Substitutions in a minibinder against an AraC effector-binding domain

The target is an AraC effector-binding domain-containing protein. Its site combines a helical flank, strands bearing aromatic side chains, and several loops.

Target sequence: MNVEIVDFPRTKVAVAEHHGPPEKEYETSLKLIAWRRANGVPVEGHQTYGIHYTDPLSTAPADHRVDFCVSYERGIEANPQNVVSKVIPANRCAVARHLGSRAHNSAAVYLFRDWLPTSGFTTADFPVFFHYVNVGPGVREEDMITDVYLPIRESQ

Starting minibinder, 92 residues: DDDDEERRERLRRYIGYILSFFILDWAYYLDDDGSEEERRRVRAQFRRRLRRAVKRYAREDNDDEEIARLVNEDEEEVEEIIEELLDLIERV

Folding the sequences together gives this model.
Amino acid sequence: MNVEIVDFPRTKVAVAEHHGPPEKEYETSLKLIAWRRANGVPVEGHQTYGIHYTDPLSTAPADHRVDFCVSYERGIEANPQNVVSKVIPANRCAVARHLGSRAHNSAAVYLFRDWLPTSGFTTADFPVFFHYVNVGPGVREEDMITDVYLPIRESQ
Amino acid sequence: DDDDEERRERLRRYIGYILSFFILDWAYYLDDDGSEEERRRVRAQFRRRLRRAVKRYAREDNDDEEIARLVNEDEEEVEEIIEELLDLIERV
């Protein structure tokens, strides 16, 4: 699997914050959907991210956290969906591309298990995040592209 | 009867778990103007994808033998739950 080192730019995002069981993430995502519709934030011109603070396989459901994000440069006022403004900070990142189902992410497994241990890097102070490159109803499962961004820094 | 409701709720949680992987694709469906016919096509496409994923991952990546059995044997219940979730998404 190919891994590229890139500089990810500081990116302002609108966020629906999920704290709780993985099976309820769709409920949180619906809040982001509702907010986007209420505020005229279309797919075109905006990037979709997921910030994965915890690994659901090793984290108690009550402690599981994921941020569902869409790029959005404006300030965000209090709203019924509790969408907030956050920043994905600028970081050097190792990037691996997953092709196919969102439910099986071989790139995430590869980066953490196979690449990082022998790479000469350690993780930076920001969680792994996914860039859902192509989203929408016309995208077939086999054509789905998810780029996994692992913020890194050089080992001492 | 209580057993039936518990099994339906367990199945709903499972389908919600699978939906959570794909909801982002649905989220962007309604951002653009589209004809009513196009929206119906897209909904049908998403329904087929979700159904396929529910069945596939129950077989391949699921430790809960009861879920694997329910998904394989109770297709009408699976379809009803999927339709309820799609209706919820449409009301957003």

All structures and binding outcomes here are computed predictions, not measurements. Each step alters the incumbent, the best design so far, and is discarded unless stated otherwise. Residues belong to the binder unless marked as the target's.

Problem 1. Phe21 touches target Arg102 and Ala103; Ile23, target Tyr26, Ser29, Leu30 and Ile33; Leu24, target Thr48 and Tyr132. Does F21W+I23W+L24M, all in helix 1, reduce predicted affinity?

Solution. Yes, it seems to decrease. Trp23 trades most of its helical partners for the target's strands, and Trp21 loses target Arg102. The larger rings may fit poorly, though neither is tested alone.

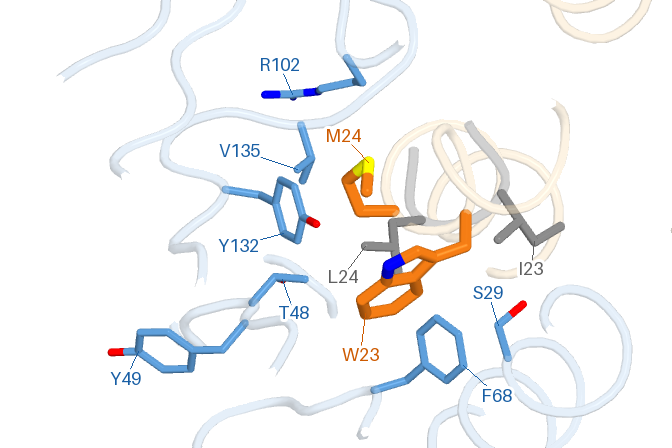
I23W+L24M near target Ser29, Phe68 and Tyr132, with old side chains gray, new ones orange and target residues blue. In every panel, a dashed line is a polar contact in that particular model; a bond that most other predictions lack is treated as absent in the text.

Problem 2. Ser20 hydrogen-bonds to the backbone of target Tyr26, while Asp31 and Arg56 form salt bridges with target Arg36 and Glu141, respectively. Is S20Y+D31A+R56Y predicted to bind worse than the incumbent?

Solution. Yes, far worse. Tyr20 hydrogen-bonds to target Glu25, but the serine's bond and both salt bridges vanish, probably outweighing that gain.

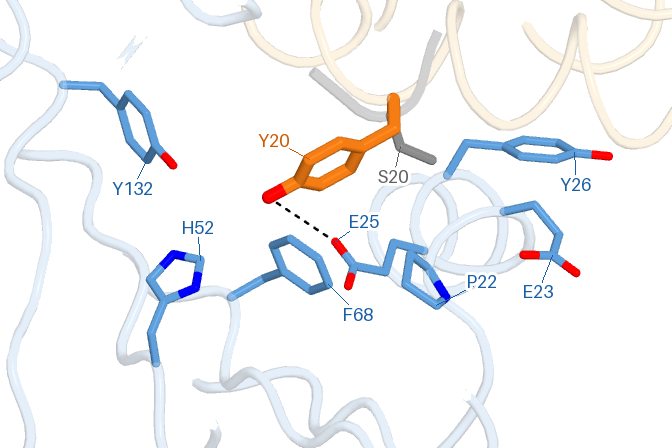
S20Y near target Glu25, Tyr26 and Phe68.

Problem 3. Phe21 meets target Arg102 and Ala103, loop residue Asp61 hydrogen-bonds to target His104, and Leu88 touches target Leu30. Were the binder to carry F21Y+D61S+L88I, how would it fare?

Solution. Likely worse than the incumbent. Tyr21 keeps both partners, so the cost may come from Ser61 and Ile88 losing theirs.

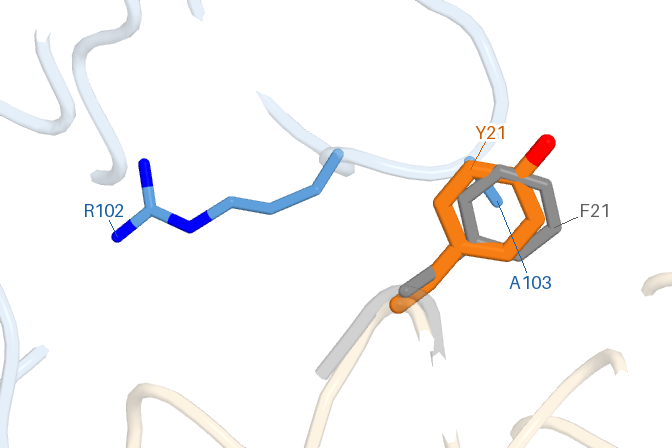
F21Y beside target Arg102 and Ala103.

Problem 4. Asp2 has no lasting contact, Phe22 touches target Arg102, Ala103 and Met144, and Asp31 pairs with target Arg36. Does D2L+F22Y+D31G strengthen predicted binding?

Solution. No, it roughly matches the incumbent. Tyr22 hydrogen-bonds to target Ser101 and Glu141. Either this offsets the lost Asp31 salt bridge, or that bridge matters little.

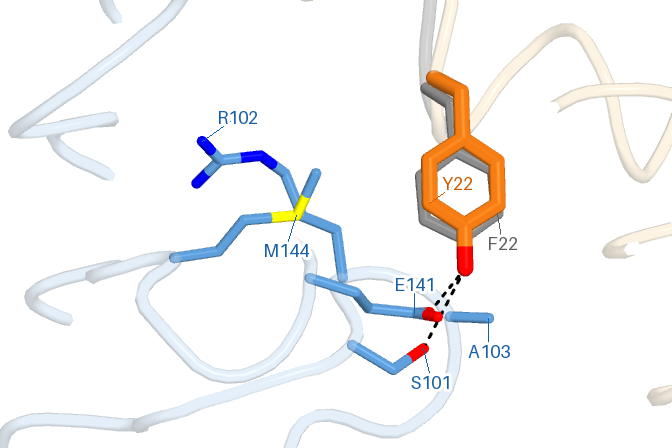
F22Y near target Ser101, Glu141 and Met144.

Problem 5. Tyr29 rests on target Pro137, and Glu90 has no regular partner. Does Y29R+E90T reduce predicted affinity?

Solution. Yes, it seems to fall sharply. Arg29 still reaches the proline, but the binder shifts and loses other loop contacts. An aromatic ring against proline may steady the pose better than a flexible chain.

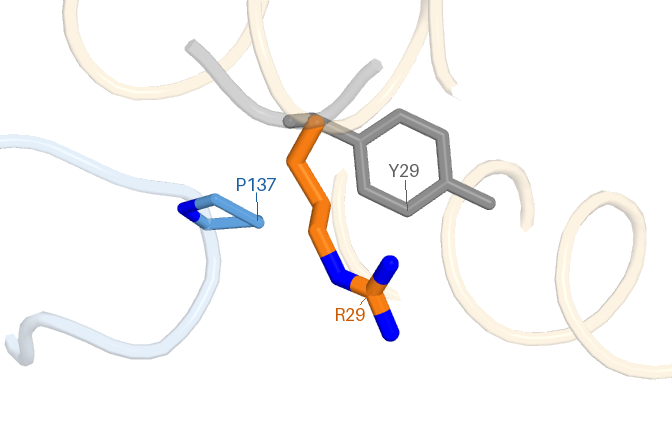
Y29R beside target Pro137.

Problem 6. Asp25 forms a salt bridge with target Arg102, Leu30 touches target Arg37, and Leu88 touches target Leu30. Is D25Q+L30D+L88M predicted to bind worse?

Solution. No, it is about equivalent. Gln25 gives up the bridge but meets target Met144, and Met88 adds target Tyr26, possibly compensating.

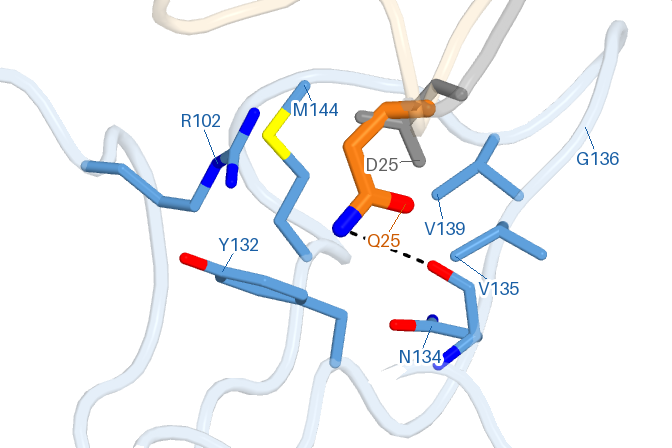
D25Q near target Arg102, Gly136 and Met144.

Problem 7. Ile23 lies against the target's helical flank, and Glu60 grazes target His104. How would a binder carrying I23G+E60D fare?

Solution. Likely far worse. Gly23 makes only glancing contact, and the binder moves. Glycine removes hydrophobic packing and favors helices poorly, making it the likelier cause.

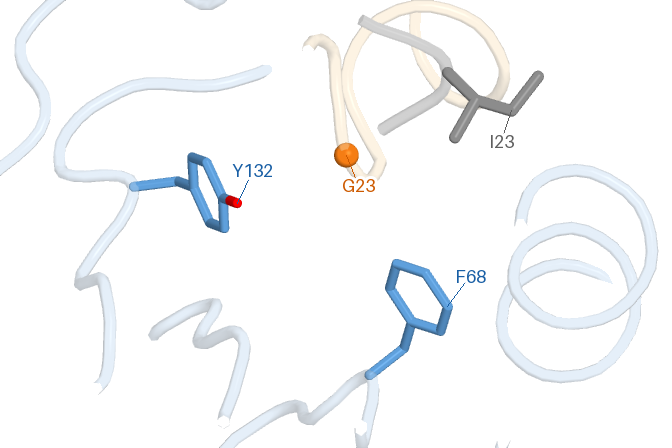
I23G near target Phe68 and Tyr132, with the old binder overlaid on the new pose.

Problem 8. Leu24 touches target Thr48 and Tyr132, Ala27 touches target Ile33, and Tyr28 hydrogen-bonds to target Arg36 and Thr48. Does L24F+A27G+Y28L bring stronger predicted binding?

Solution. Yes, and this variant becomes the incumbent. Phe24 nestles among target Ser29, Leu32, Ile33, Thr48 and Phe68. The Gly27 backbone hydrogen-bonds to target Arg37, and Leu28 leans on target Arg36. The smaller neighbors may make room for the ring, but the three effects cannot be separated.

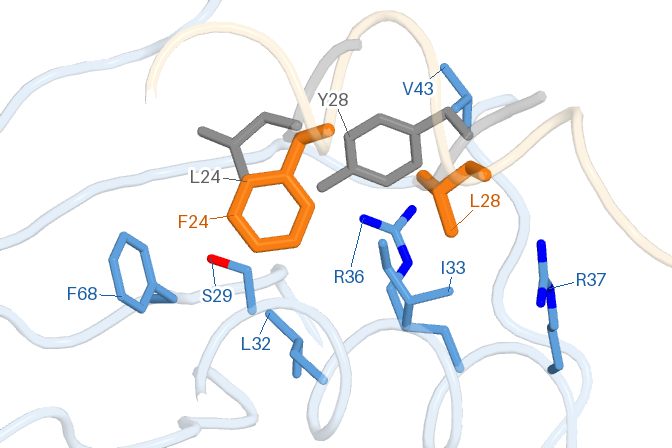
L24F+Y28L near target Ile33, Arg36 and Phe68.

Problem 9. Arg51 and Ala53, in helix 2, make no lasting target contact. Does R51A+A53L reduce predicted affinity?

Solution. No, it seems steady. Ala51 stays clear and Leu53 only brushes target Glu141, suggesting that both are peripheral.

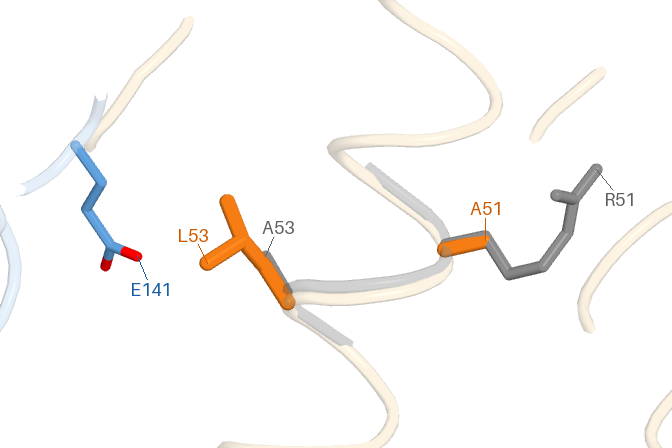
R51A+A53L with target Glu141.

Problem 10. Gly16 skims target Glu23 and Tyr26, and Asp61 hydrogen-bonds to target His104. Is G16A+D61H predicted to bind worse?

Solution. Yes, it is worse. Ala16 settles against target Tyr26, but hydrogen bonds from positions 20, 57 and 61 disappear. As in step 3, losing Asp61 may contribute.

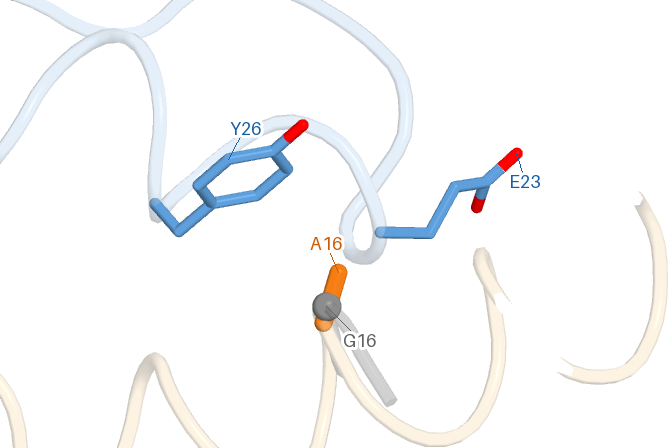
G16A near target Glu23 and Tyr26.

Problem 11. Tyr17 covers target Pro22 and Glu23, Asp32 has no regular partner, and Arg49 hydrogen-bonds to the backbone of target Pro137. With Y17L+D32P+R49K, how would the binder fare?

Solution. Likely on par with the incumbent. Pro32 meets target Arg37, while Leu17 and Lys49 reproduce the old contacts, which probably explains the tie.

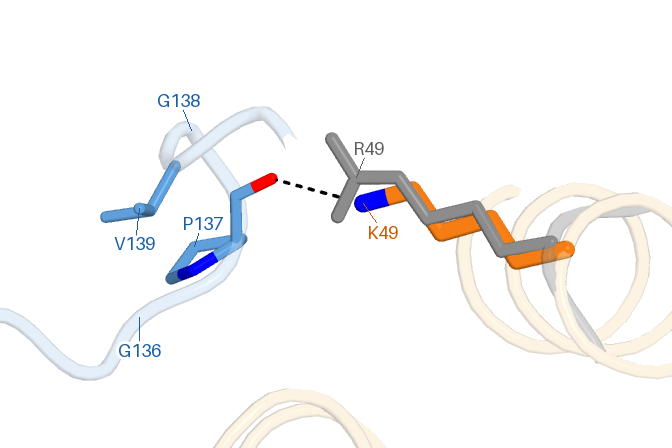
R49K near target Pro137 and Val139.

Problem 12. Phe24 sits between the target's helical flank and strands, and Gln45 grazes target Pro137. Does F24R+Q45I strengthen predicted binding?

Solution. Yes, and both substitutions are carried forward. Arg24 lies along target Thr48, Phe68 and Tyr132 and hydrogen-bonds to that tyrosine. Its nonpolar stem and polar tip may suit this mix of rings and hydroxyls. Ile45 remains marginal, though its contribution cannot be excluded.

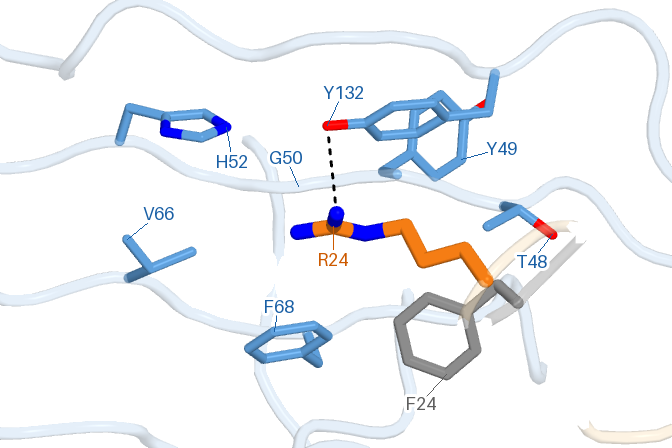
F24R near target Thr48, Phe68 and Tyr132.

Problem 13. Tyr17 covers target Pro22 and Glu23, while Ile89, in helix 4, contacts target Leu30 and Arg37. Does Y17F+I89M reduce predicted affinity?

Solution. Yes, it seems to decrease. Both replacements keep their partners, and although Leu28 and Tyr29 lose some packing, the contacts offer no clear explanation.

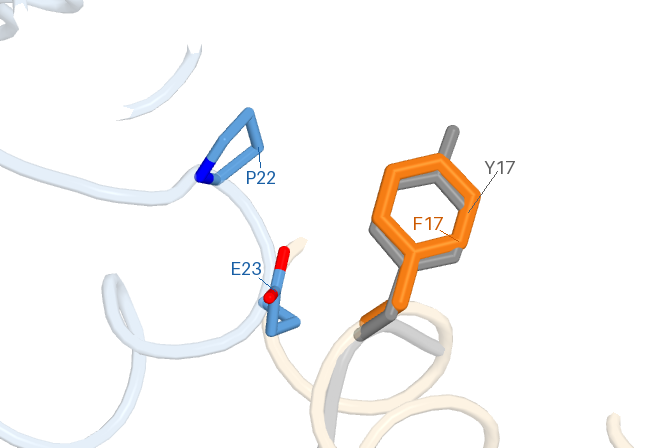
Y17F beside target Pro22 and Glu23.

Problem 14. Asp25 pairs with target Arg102, Leu28 touches target Arg36 and Pro42, and Tyr29 spans target Val43 and Val135 through Pro137. Is D25E+L28V+Y29Q predicted to bind worse?

Solution. Yes, much worse. Glu25 forms no salt bridge, Val28 loses contact, and Gln29 leaves the target's Pro137 loop. Together these losses probably loosen the end of helix 1.

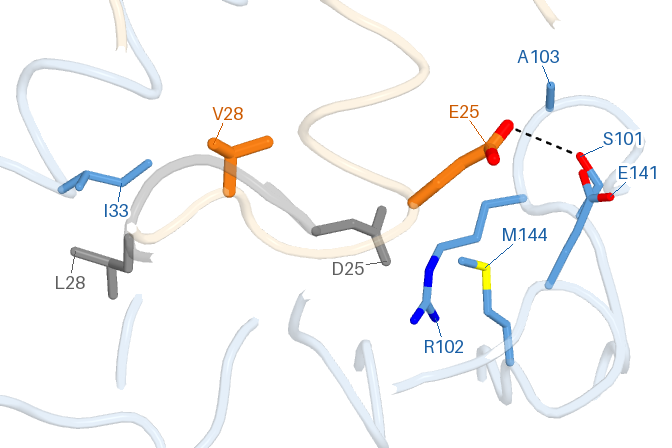
D25E+L28V near target Ile33, Arg102 and Met144, with the old binder overlaid on the new pose.

Problem 15. Phe21 and Asp25 both engage target Arg102. Were the binder to carry F21R+D25W, how would it fare?

Solution. Likely far worse. Trp25 reaches target Tyr132 but cannot form a salt bridge, and Arg21 hardly makes contact. Removing a negative charge and adding a positive one beside the target's arginine is plausibly unfavorable.

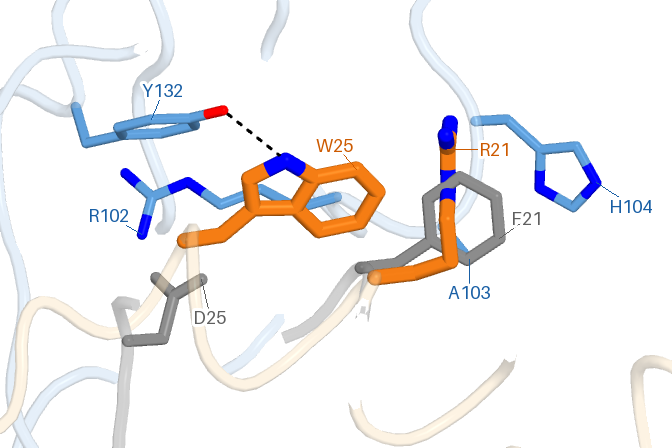
F21R+D25W near target Arg102, Ala103 and Tyr132, with the old binder overlaid on the new pose.

Problem 16. Arg12 brushes target Tyr26, Asp25 pairs with target Arg102, and Arg49 hydrogen-bonds to the target backbone at Pro137 and Val139. Does R12F+D25E+R49K bring stronger predicted binding?

Solution. No, it weakens greatly. Glu25 keeps the bridge, but Phe21 and Phe22 lose target Arg102, as in step 14, and Lys49 loses target Pro137. Since step 11 tolerates lysine, the longer acid may be disturbing its neighbors.

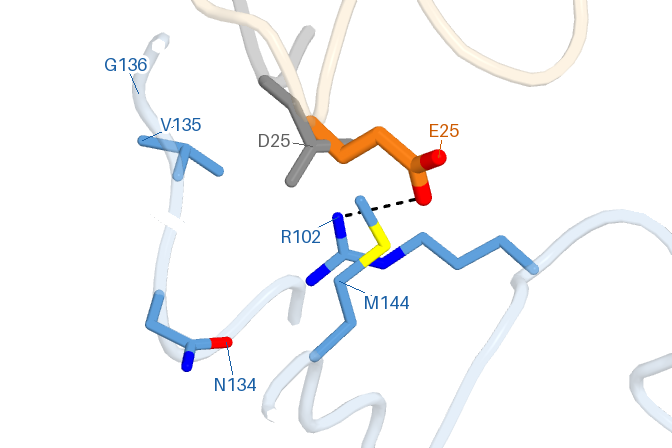
D25E near target Arg102, Gly136 and Met144.

Problem 17. Tyr17 and Ile23 rest on the target's helical flank, and Phe22 on target Arg102, Ala103 and Met144. Does Y17W+F22Y+I23A reduce predicted affinity?

Solution. Yes, it seems to drop steeply. Trp17 keeps its partners and Tyr22 repeats the hydrogen bonds of step 4, but Ala23 retains only target Tyr26. Lost isoleucine packing is the likeliest reason.

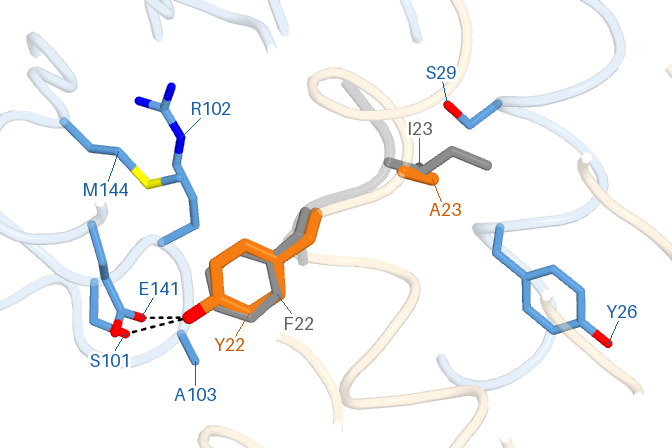
F22Y+I23A near target Tyr26, Ser101 and Glu141.

The best design overall comes from step 12 and differs from the start by L24R+A27G+Y28L+Q45I.

Final sequence: DDDDEERRERLRRYIGYILSFFIRDWGLYLDDDGSEEERRRVRAIFRRRLRRAVKRYAREDNDDEEIARLVNEDEEEVEEIIEELLDLIERV

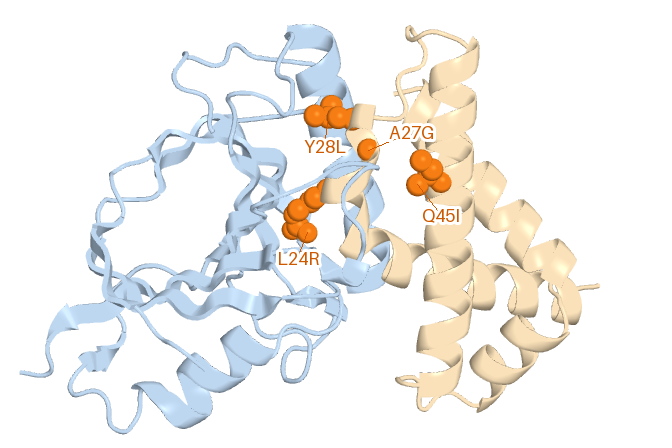
The final complex, with the target pale blue, the binder pale orange and side chains that differ from the start as orange spheres.

The predictions favor an interface carried by helix 1, though every preference is inferred from combined substitutions. They favor a medium-sized hydrophobe, Ile23, on the target's helical flank, and a long hydrogen-bond donor, Arg24, against its strands, alongside compact Gly27 and aliphatic Leu28. Aromatic Phe21 and Phe22 and the short acid Asp25 suit target Arg102, while Tyr29 suits target Pro137. Beyond that helix, a basic residue at 49 and Asp61 supply hydrogen bonds to the target's loops.

The predictions argue against shrinking or greatly enlarging Ile23, replacing Phe21, Tyr29 or Asp61, and placing glutamate or tryptophan at 25, although glutamine there is tolerated in one combination.